# Minibinder variants against a DUF1643 domain-containing protein

The target is a DUF1643 domain-containing protein from a Lokiarchaeota archaeon.

Target sequence: MLKPLIIIIRANKTGAYDKLLSDKAKKLVAEHIFDPVWYPYETYKEIFNALCQVEATNNPRVILQWGRVRGREILSTIYKYTLTDDRVKAALFSYTRFHKAVFNFGEIEGTFVSNHEIQTTYRNFDPEWVNFFYLSTGWQEEFFHLCLGKPVNYKILKGPMKGADVTQLSLTWA

Starting binder sequence: DEKKIWLWSNPKEFIKFVKRQFEIIEEQAEENGGKKFTEEDFEKILEKADKAVDKFKEEVKKLQ

Computed backbone of the complex, before any changes:
Amino acid sequence: MLKPLIIIIRANKTGAYDKLLSDKAKKLVAEHIFDPVWYPYETYKEIFNALCQVEATNNPRVILQWGRVRGREILSTIYKYTLTDDRVKAALFSYTRFHKAVFNFGEIEGTFVSNHEIQTTYRNFDPEWVNFFYLSTGWQEEFFHLCLGKPVNYKILKGPMKGADVTQLSLTWA
Amino acid sequence: DEKKIWLWSNPKEFIKFVKRQFEIIEEQAEENGGKKFTEEDFEKILEKADKAVDKFKEEVKKLQ
């Protein structure tokens, strides 16, 4: 969601964003109000990374918590009941479609490694975008927490790092 | 083609899309009488989930 990011950036009176944003990004922040639209990915990435630097000091734990909160905000308005194990498998398939609804490139795949572990993998996406991966991790953790009705723990298996071709996450529960 | 992200100031359309994903699962459970999902059931769910992506993209185009 771009508008909440813009509101936060505009409210900051310290000048912290002035040196971080390109002229294109500053123009977007200053004059933007668009209804739902497909927007240039690179400009959004720039704005989100600047927000992470200023508001979270690039702390992965803070950014991950943003993902949990955002996931809860969206999901709490839909369904609040626990799925059975086979329905959670179907929910994983549906979850991979959220990526297709938000981005016009890349994909996320998911597999059940056991009855107590899912692994998700981003492919053909952006394996060096550290801040997005932590935001997405928090969102994934909360999504499956709500589906399963019990705590979910994450572990990063691959990336985001120099030379990675994918990013991969393990999600486990009792 | 240029990499793009769908941006929304109001998450209403995305929430409808997520709700539809859960509805697809529940509808399939009703059709199969509450039994465990077969591989055919999962294939039908995935096909409907993909159609829901196409519908979501059409609705977004109407807002532009």

All structures and binding effects described here are computed, and however reasonable they look, none has been measured.

## The N-terminal segment and its neighboring helix

The first variant changes the binder's E to R at position 2 and K to R at position 4. Both original residues hydrogen-bond to target N104 through the backbone, and K4 also lies against target W38 and Y39. The ranking is essentially unchanged, and the starting design remains the template. The arginines keep these contacts, which suggests that the backbone matters more here than the side chains.

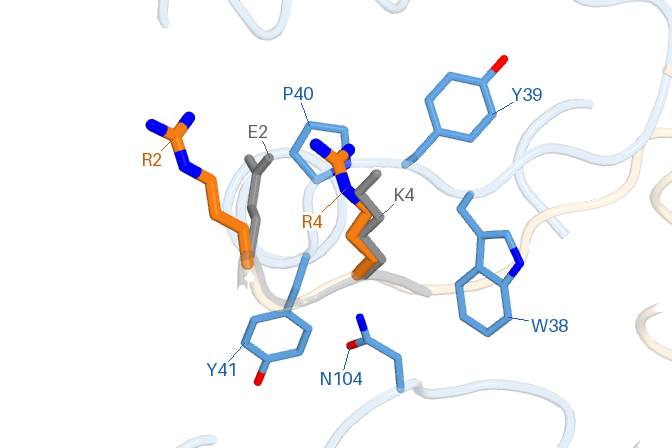
E to R at position 2 and K to R at position 4 near target W38, Y39 and N104, with old side chains in gray, new ones in orange and target residues in blue. In every panel, a dashed line is a polar contact in that particular model; the text counts only contacts that most of the models share.

V to Y at position 18 is paired with F to H at position 37. V18, in the first helix, contacts target I78 and F98, while F37, in a loop, rests on target R87 and A90 and makes a backbone hydrogen bond to target D86. The pair is computed to be highly unfavorable. No reliable binding pose emerges, so crowding by the tyrosine and weaker nonpolar packing by the histidine are only possible explanations.

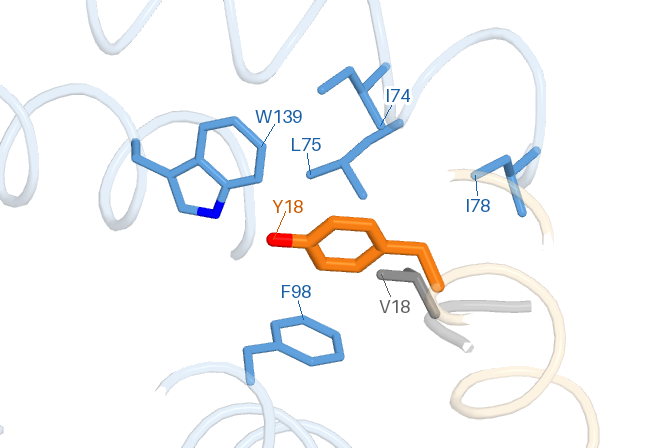
V to Y at position 18, with target I74, I78 and F98.

Another variant combines I to K at position 5 with W to A at position 6. I5 pairs its backbone with target Y39 and packs against target Y44, V102 and F103, while W6 covers target P36 to W38 and pairs with target V102. The modelled interface improves, and this variant becomes the template. The strand slides by one residue, so that K5 takes the former place of K4 at target N104, A6 pairs with target Y39, and L7 pairs with target V102. The new register may account for the gain, but neither mutation can be credited alone.

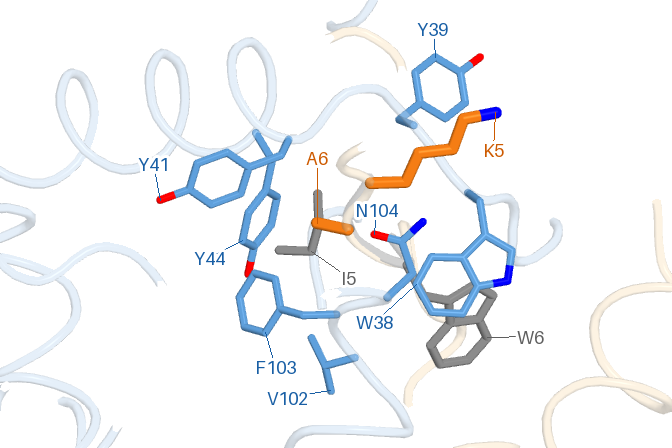
I to K at position 5 and W to A at position 6, with the old binder laid onto the new pose near target W38, Y39, Y44 and N104.

K to Q at position 5 replaces the lysine that now touches target W38 and Y39 and bonds to target N104 through the backbone. Predicted binding hardly changes, and the template stays. Glutamine retains the contacts and adds a hydrogen bond to target N104, which may be worth little if water competes for it.

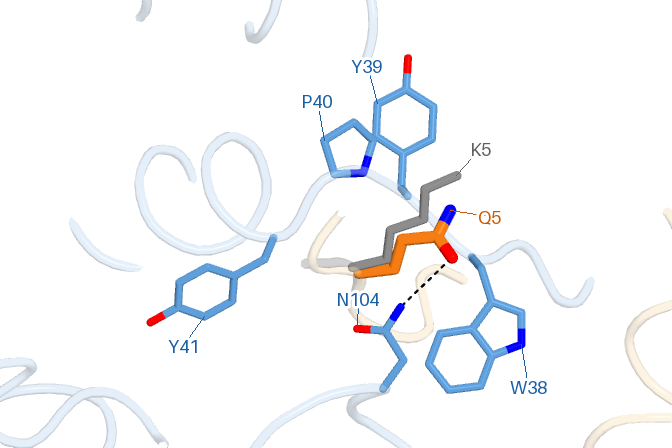
K to Q at position 5, beside target W38, Y39 and N104.

S to P at position 9 alters a strand residue that touches target M1. The variant ranks level with the template and is not kept. Proline has no persistent target contact, suggesting that this position contributes little in the current register.

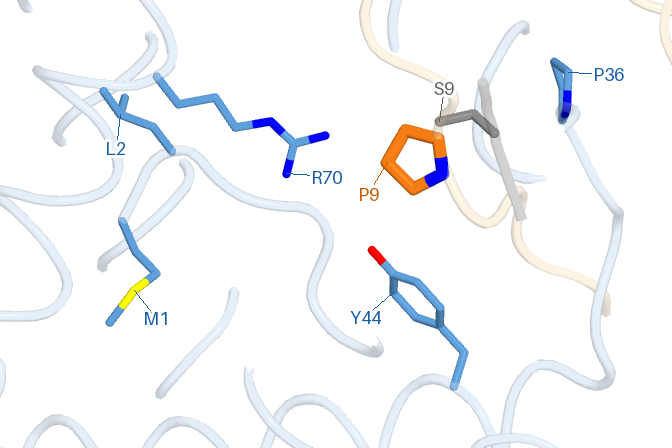
S to P at position 9, with target M1, L2 and P36.

## The nonpolar patch, the strand and target R97

In the first helix, F to G at position 14 accompanies K to R at position 19. F14 sits among target I74, F98 and V102, and K19 lies along target I78. Together the mutations are predicted to destabilize the complex severely. R19 keeps its contact, but G14 only grazes target F98. Loss of the aromatic ring and the added flexibility of glycine are the likelier causes, although the mutations are not tested separately.

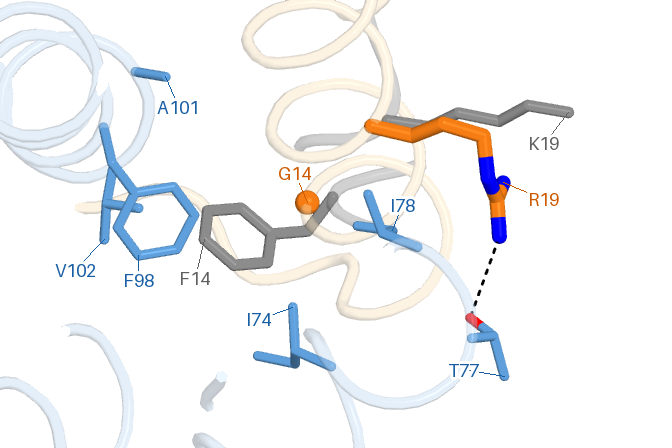
F to G at position 14 and K to R at position 19, near target I74, I78, F98 and V102.

One variant carries K to Y at position 4 and L to R at position 7. K4 pairs with target Y41 and touches target F105, while L7 contacts target V37, W38 and V102. The modelled interface deteriorates. Y4 preserves the lysine's contacts, whereas R7 loses target V37 and gains a hydrogen bond to the backbone of target A101. A charge on this nonpolar surface may cost more than the bond returns.

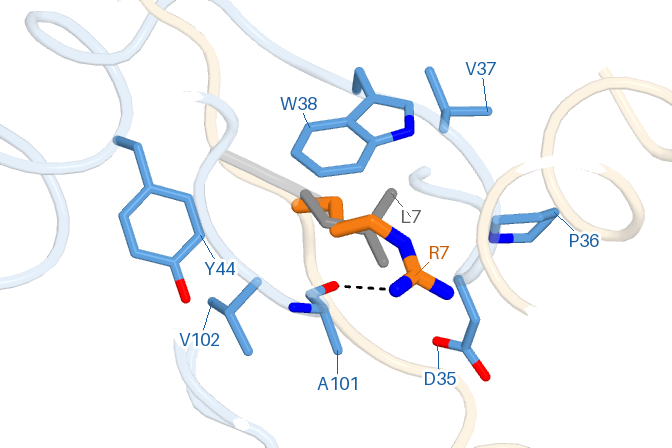
L to R at position 7, near target V37, W38, A101 and V102.

A to D at position 6 comes with K to L at position 57. A6 faces target Y44 and F103, and K57, in the second helix, touches target W38. This variant ranks far worse, and its placement on the target is uncertain. Burying a carboxylate among aromatic rings would be costly, but the change at position 57 may also contribute.

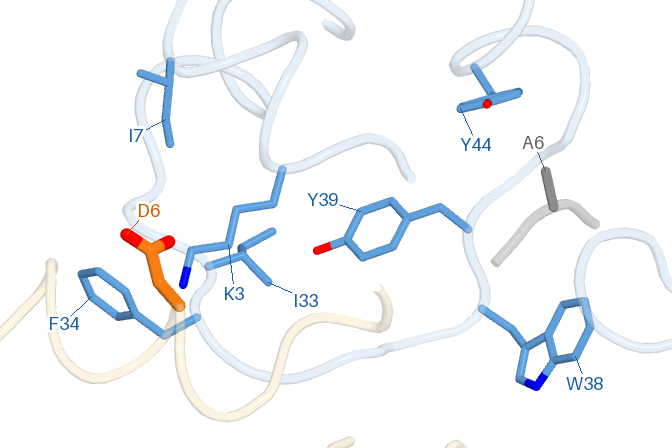
A to D at position 6, with the variant laid onto the earlier design's pose near target W38, Y39 and Y44.

D to S at position 50 replaces a second-helix residue that forms salt bridges with target R97 and K100. The mutation is predicted to impair binding. Serine still hydrogen-bonds to target R97, but a neutral hydroxyl is probably a poor substitute for a negative charge between these basic side chains.

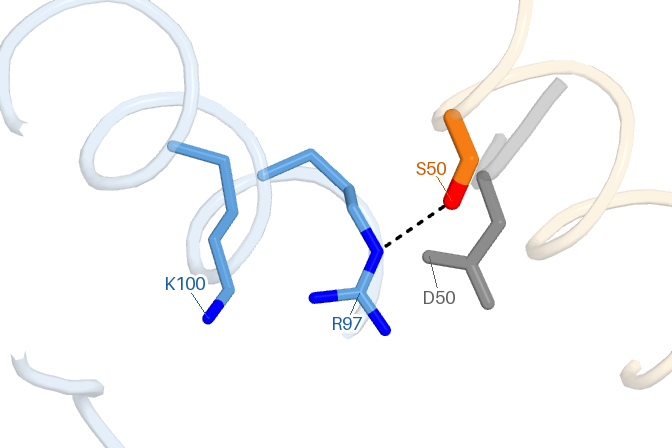
D to S at position 50, facing target R97 and K100.

L to R at position 7 is next made alone, again replacing the leucine against target V37, W38 and V102. It is computed to be unfavorable. Arginine keeps the backbone pairing but trades target V37 for P36, and binder F14 loses contact with target V102. This mutation is thus sufficient for a loss, probably because it disturbs the nonpolar packing.

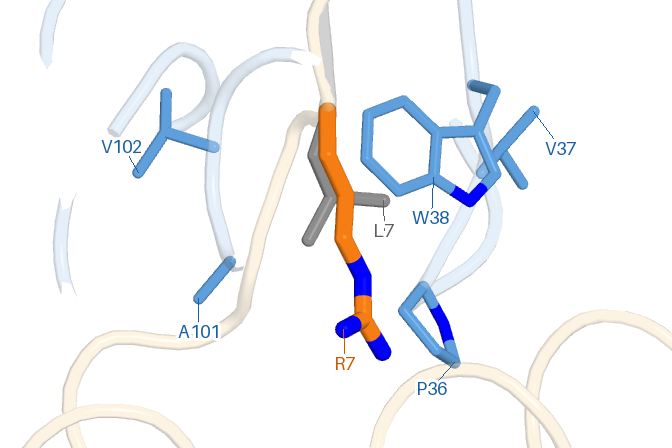
L to R at position 7 on its own, with target P36, V37, W38 and V102.

A to F at position 6 and L to E at position 7 alter adjacent strand residues, the first facing target Y44 and F103 and the second target V37, W38 and V102. The modelled interface deteriorates sharply. F6 additionally reaches target M1 and V102, but E7 loses target V37, and binder W8 loses target I6 and L28. Position 7 seems to tolerate neither charge, though the bulk of F6 may share the blame.

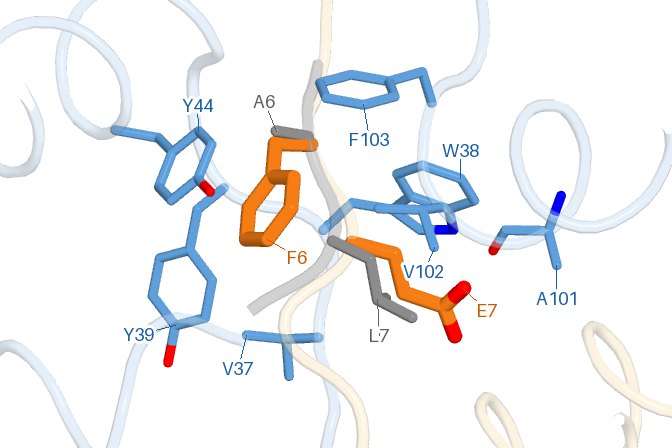
A to F at position 6 and L to E at position 7, near target W38, Y44, V102 and F103.

## The helices around target F93 and R97

L to K at position 46 changes a second-helix residue that packs against target R97. The mutation is predicted to stabilize the complex and joins the template. K46 lies against target F93, as binder A49 now does, while binder F42 leaves that ring. Binder Q21 also gains a hydrogen bond to target S94. Lysine may suit the site because its long carbon chain can cover an aromatic ring while its charge stays solvated.

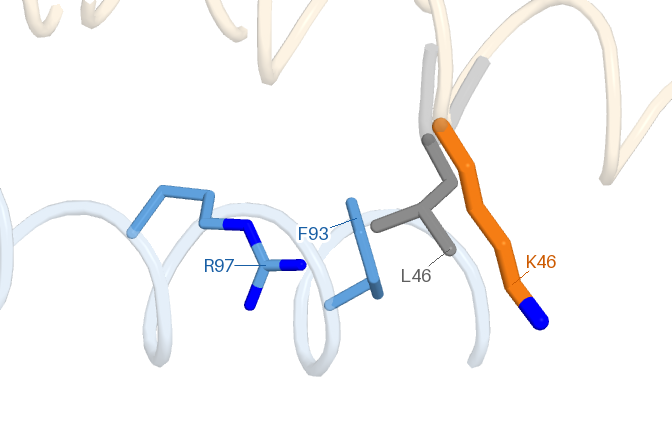
L to K at position 46, beside target F93 and R97.

F to Y at position 17 is combined with L to I at position 63. F17 contacts target R97, F98 and A101, and L63, near the C-terminus, touches target P36. A large loss of binding is predicted. Y17 keeps its packing and adds a hydrogen bond to the backbone of target R97, while I63 has no lasting target contact. The cost of burying a hydroxyl and the lost P36 contact could each play a part, but the contacts do not clearly explain so large a drop.

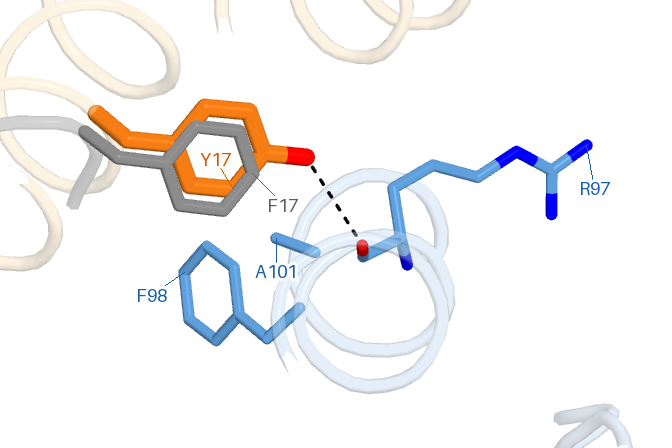
F to Y at position 17, with target R97, F98 and A101.

## The strand and the first helix's edge

S to L at position 9 replaces a serine whose backbone bonds to target M1 in the current template. The variant ranks better and becomes the template. L9 pairs with target V37 and packs against target Y39 and Y44 as the strand slides by another residue. K5 now pairs with target Y41, L7 with target Y39, and W8 with target V102. The likely benefit is that both leucines meet the nonpolar surface around target Y44, where proline at position 9 made no steady contact.

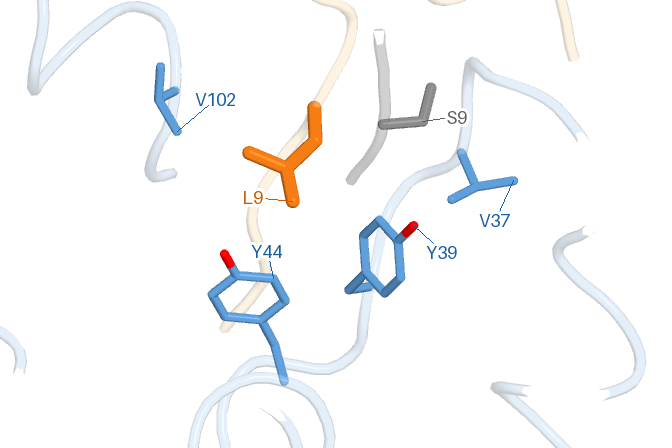
S to L at position 9, with the old binder laid onto the new pose near target V37, Y39 and Y44.

K to D at position 19 reverses the charge of a first-helix residue lying along target I78. The computed effect is neutral, and the lysine is retained. Aspartate only brushes target T77 and I78, so this contact appears dispensable.

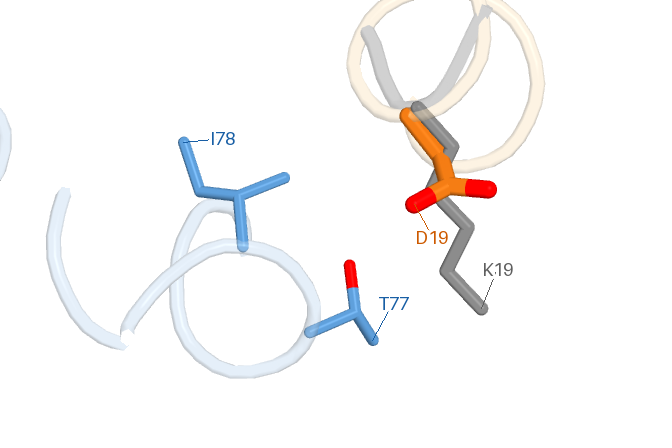
K to D at position 19, near target T77 and I78.

L to V at position 7 shortens the side chain now set among target Y39, Y44, V102 and F103. Binding is predicted to suffer. Valine touches the same residues, and binder W8 gains contacts, but binder V53 and K57 lose target A101, and K57 loses its hydrogen bond to the backbone of target K100. The smaller residue may fill the site less well and shift the binder's seating.

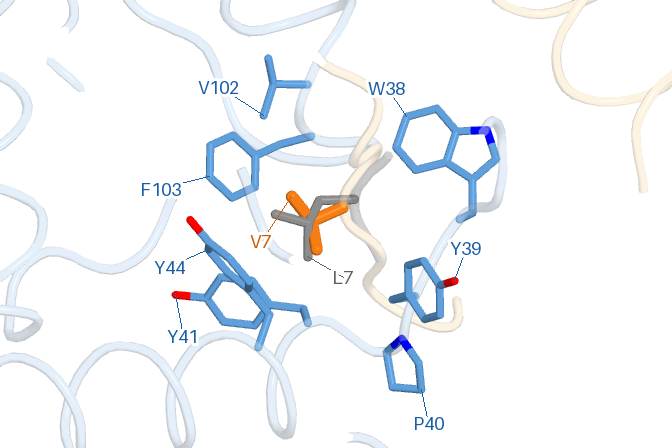
L to V at position 7, among target Y39, Y44, V102 and F103.

L to V at position 7 is then paired with W to Y at position 8, where tryptophan rests on target W38 and pairs with target V102. This variant also ranks worse than the template. Y8 additionally reaches target P36 and V37, but the same second-helix contacts disappear. The pattern resembles that of valine alone, so tyrosine apparently does not compensate for it.

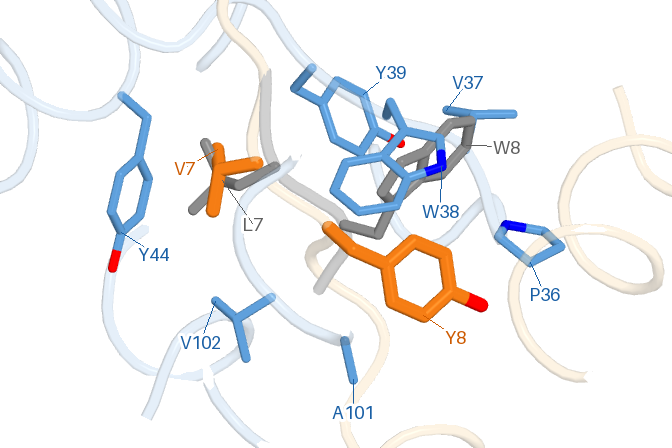
L to V at position 7 and W to Y at position 8, near target V37, W38, Y44 and V102.

W to Y at position 8 is also made with A to S at position 29. W8 contacts target W38, and A29 only skims target R87. The modelled interface is about as good as before, and neither mutation is adopted. Y8 preserves the tryptophan's contacts, suggesting that either aromatic residue serves, and a new hydrogen bond from S29 to target R87 brings no evident gain.

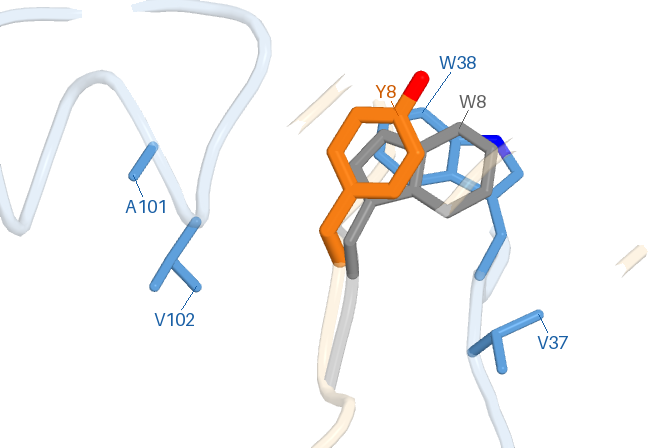
W to Y at position 8, with target V37, W38 and V102.

## The interface as a whole

The best design carries I to K at position 5, W to A at position 6, S to L at position 9 and L to K at position 46. It ranks far better than the starting design, and its interface is predicted with confidence.

Final binder sequence: DEKKKALWLNPKEFIKFVKRQFEIIEEQAEENGGKKFTEEDFEKIKEKADKAVDKFKEEVKKLQ

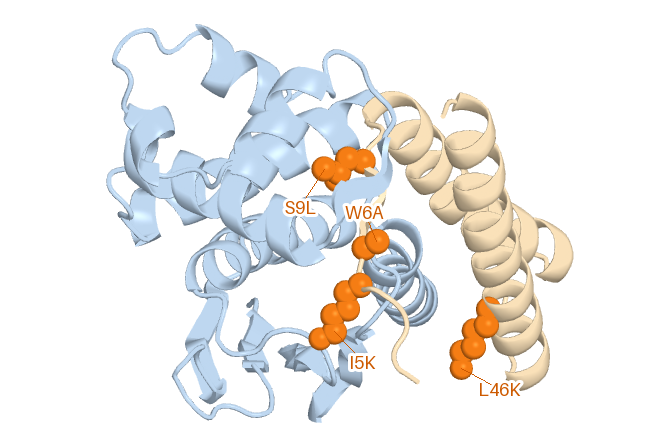
The final complex, with the target in pale blue, the binder in pale orange and side chains that differ from the start as orange spheres.

The predictions favor a binder strand whose backbone pairs with target V37, Y39, Y41, V102 and N104. In the final register, leucines at positions 7 and 9 pack around target Y39 and Y44, and an aromatic residue at position 8 lies against target W38. Because mutations can shift this register, side chains are best chosen for the target site they occupy.

On the helices, the favored design keeps F14, F17, V18 and F22 against the nonpolar patch that includes target I74, I78 and F98. It places lysine at position 46 against target F93 and an acidic residue at position 50 between target R97 and K100. Position 19 tolerates either charge.

The predictions disfavor charged strand residues on nonpolar target surfaces, a smaller residue at position 7 and loss of the charge at position 50. Paired mutations also suggest caution about removing the ring at position 14, adding a hydroxyl at position 17 or enlarging position 18. Extra hydrogen bonds at the periphery bring no predicted advantage.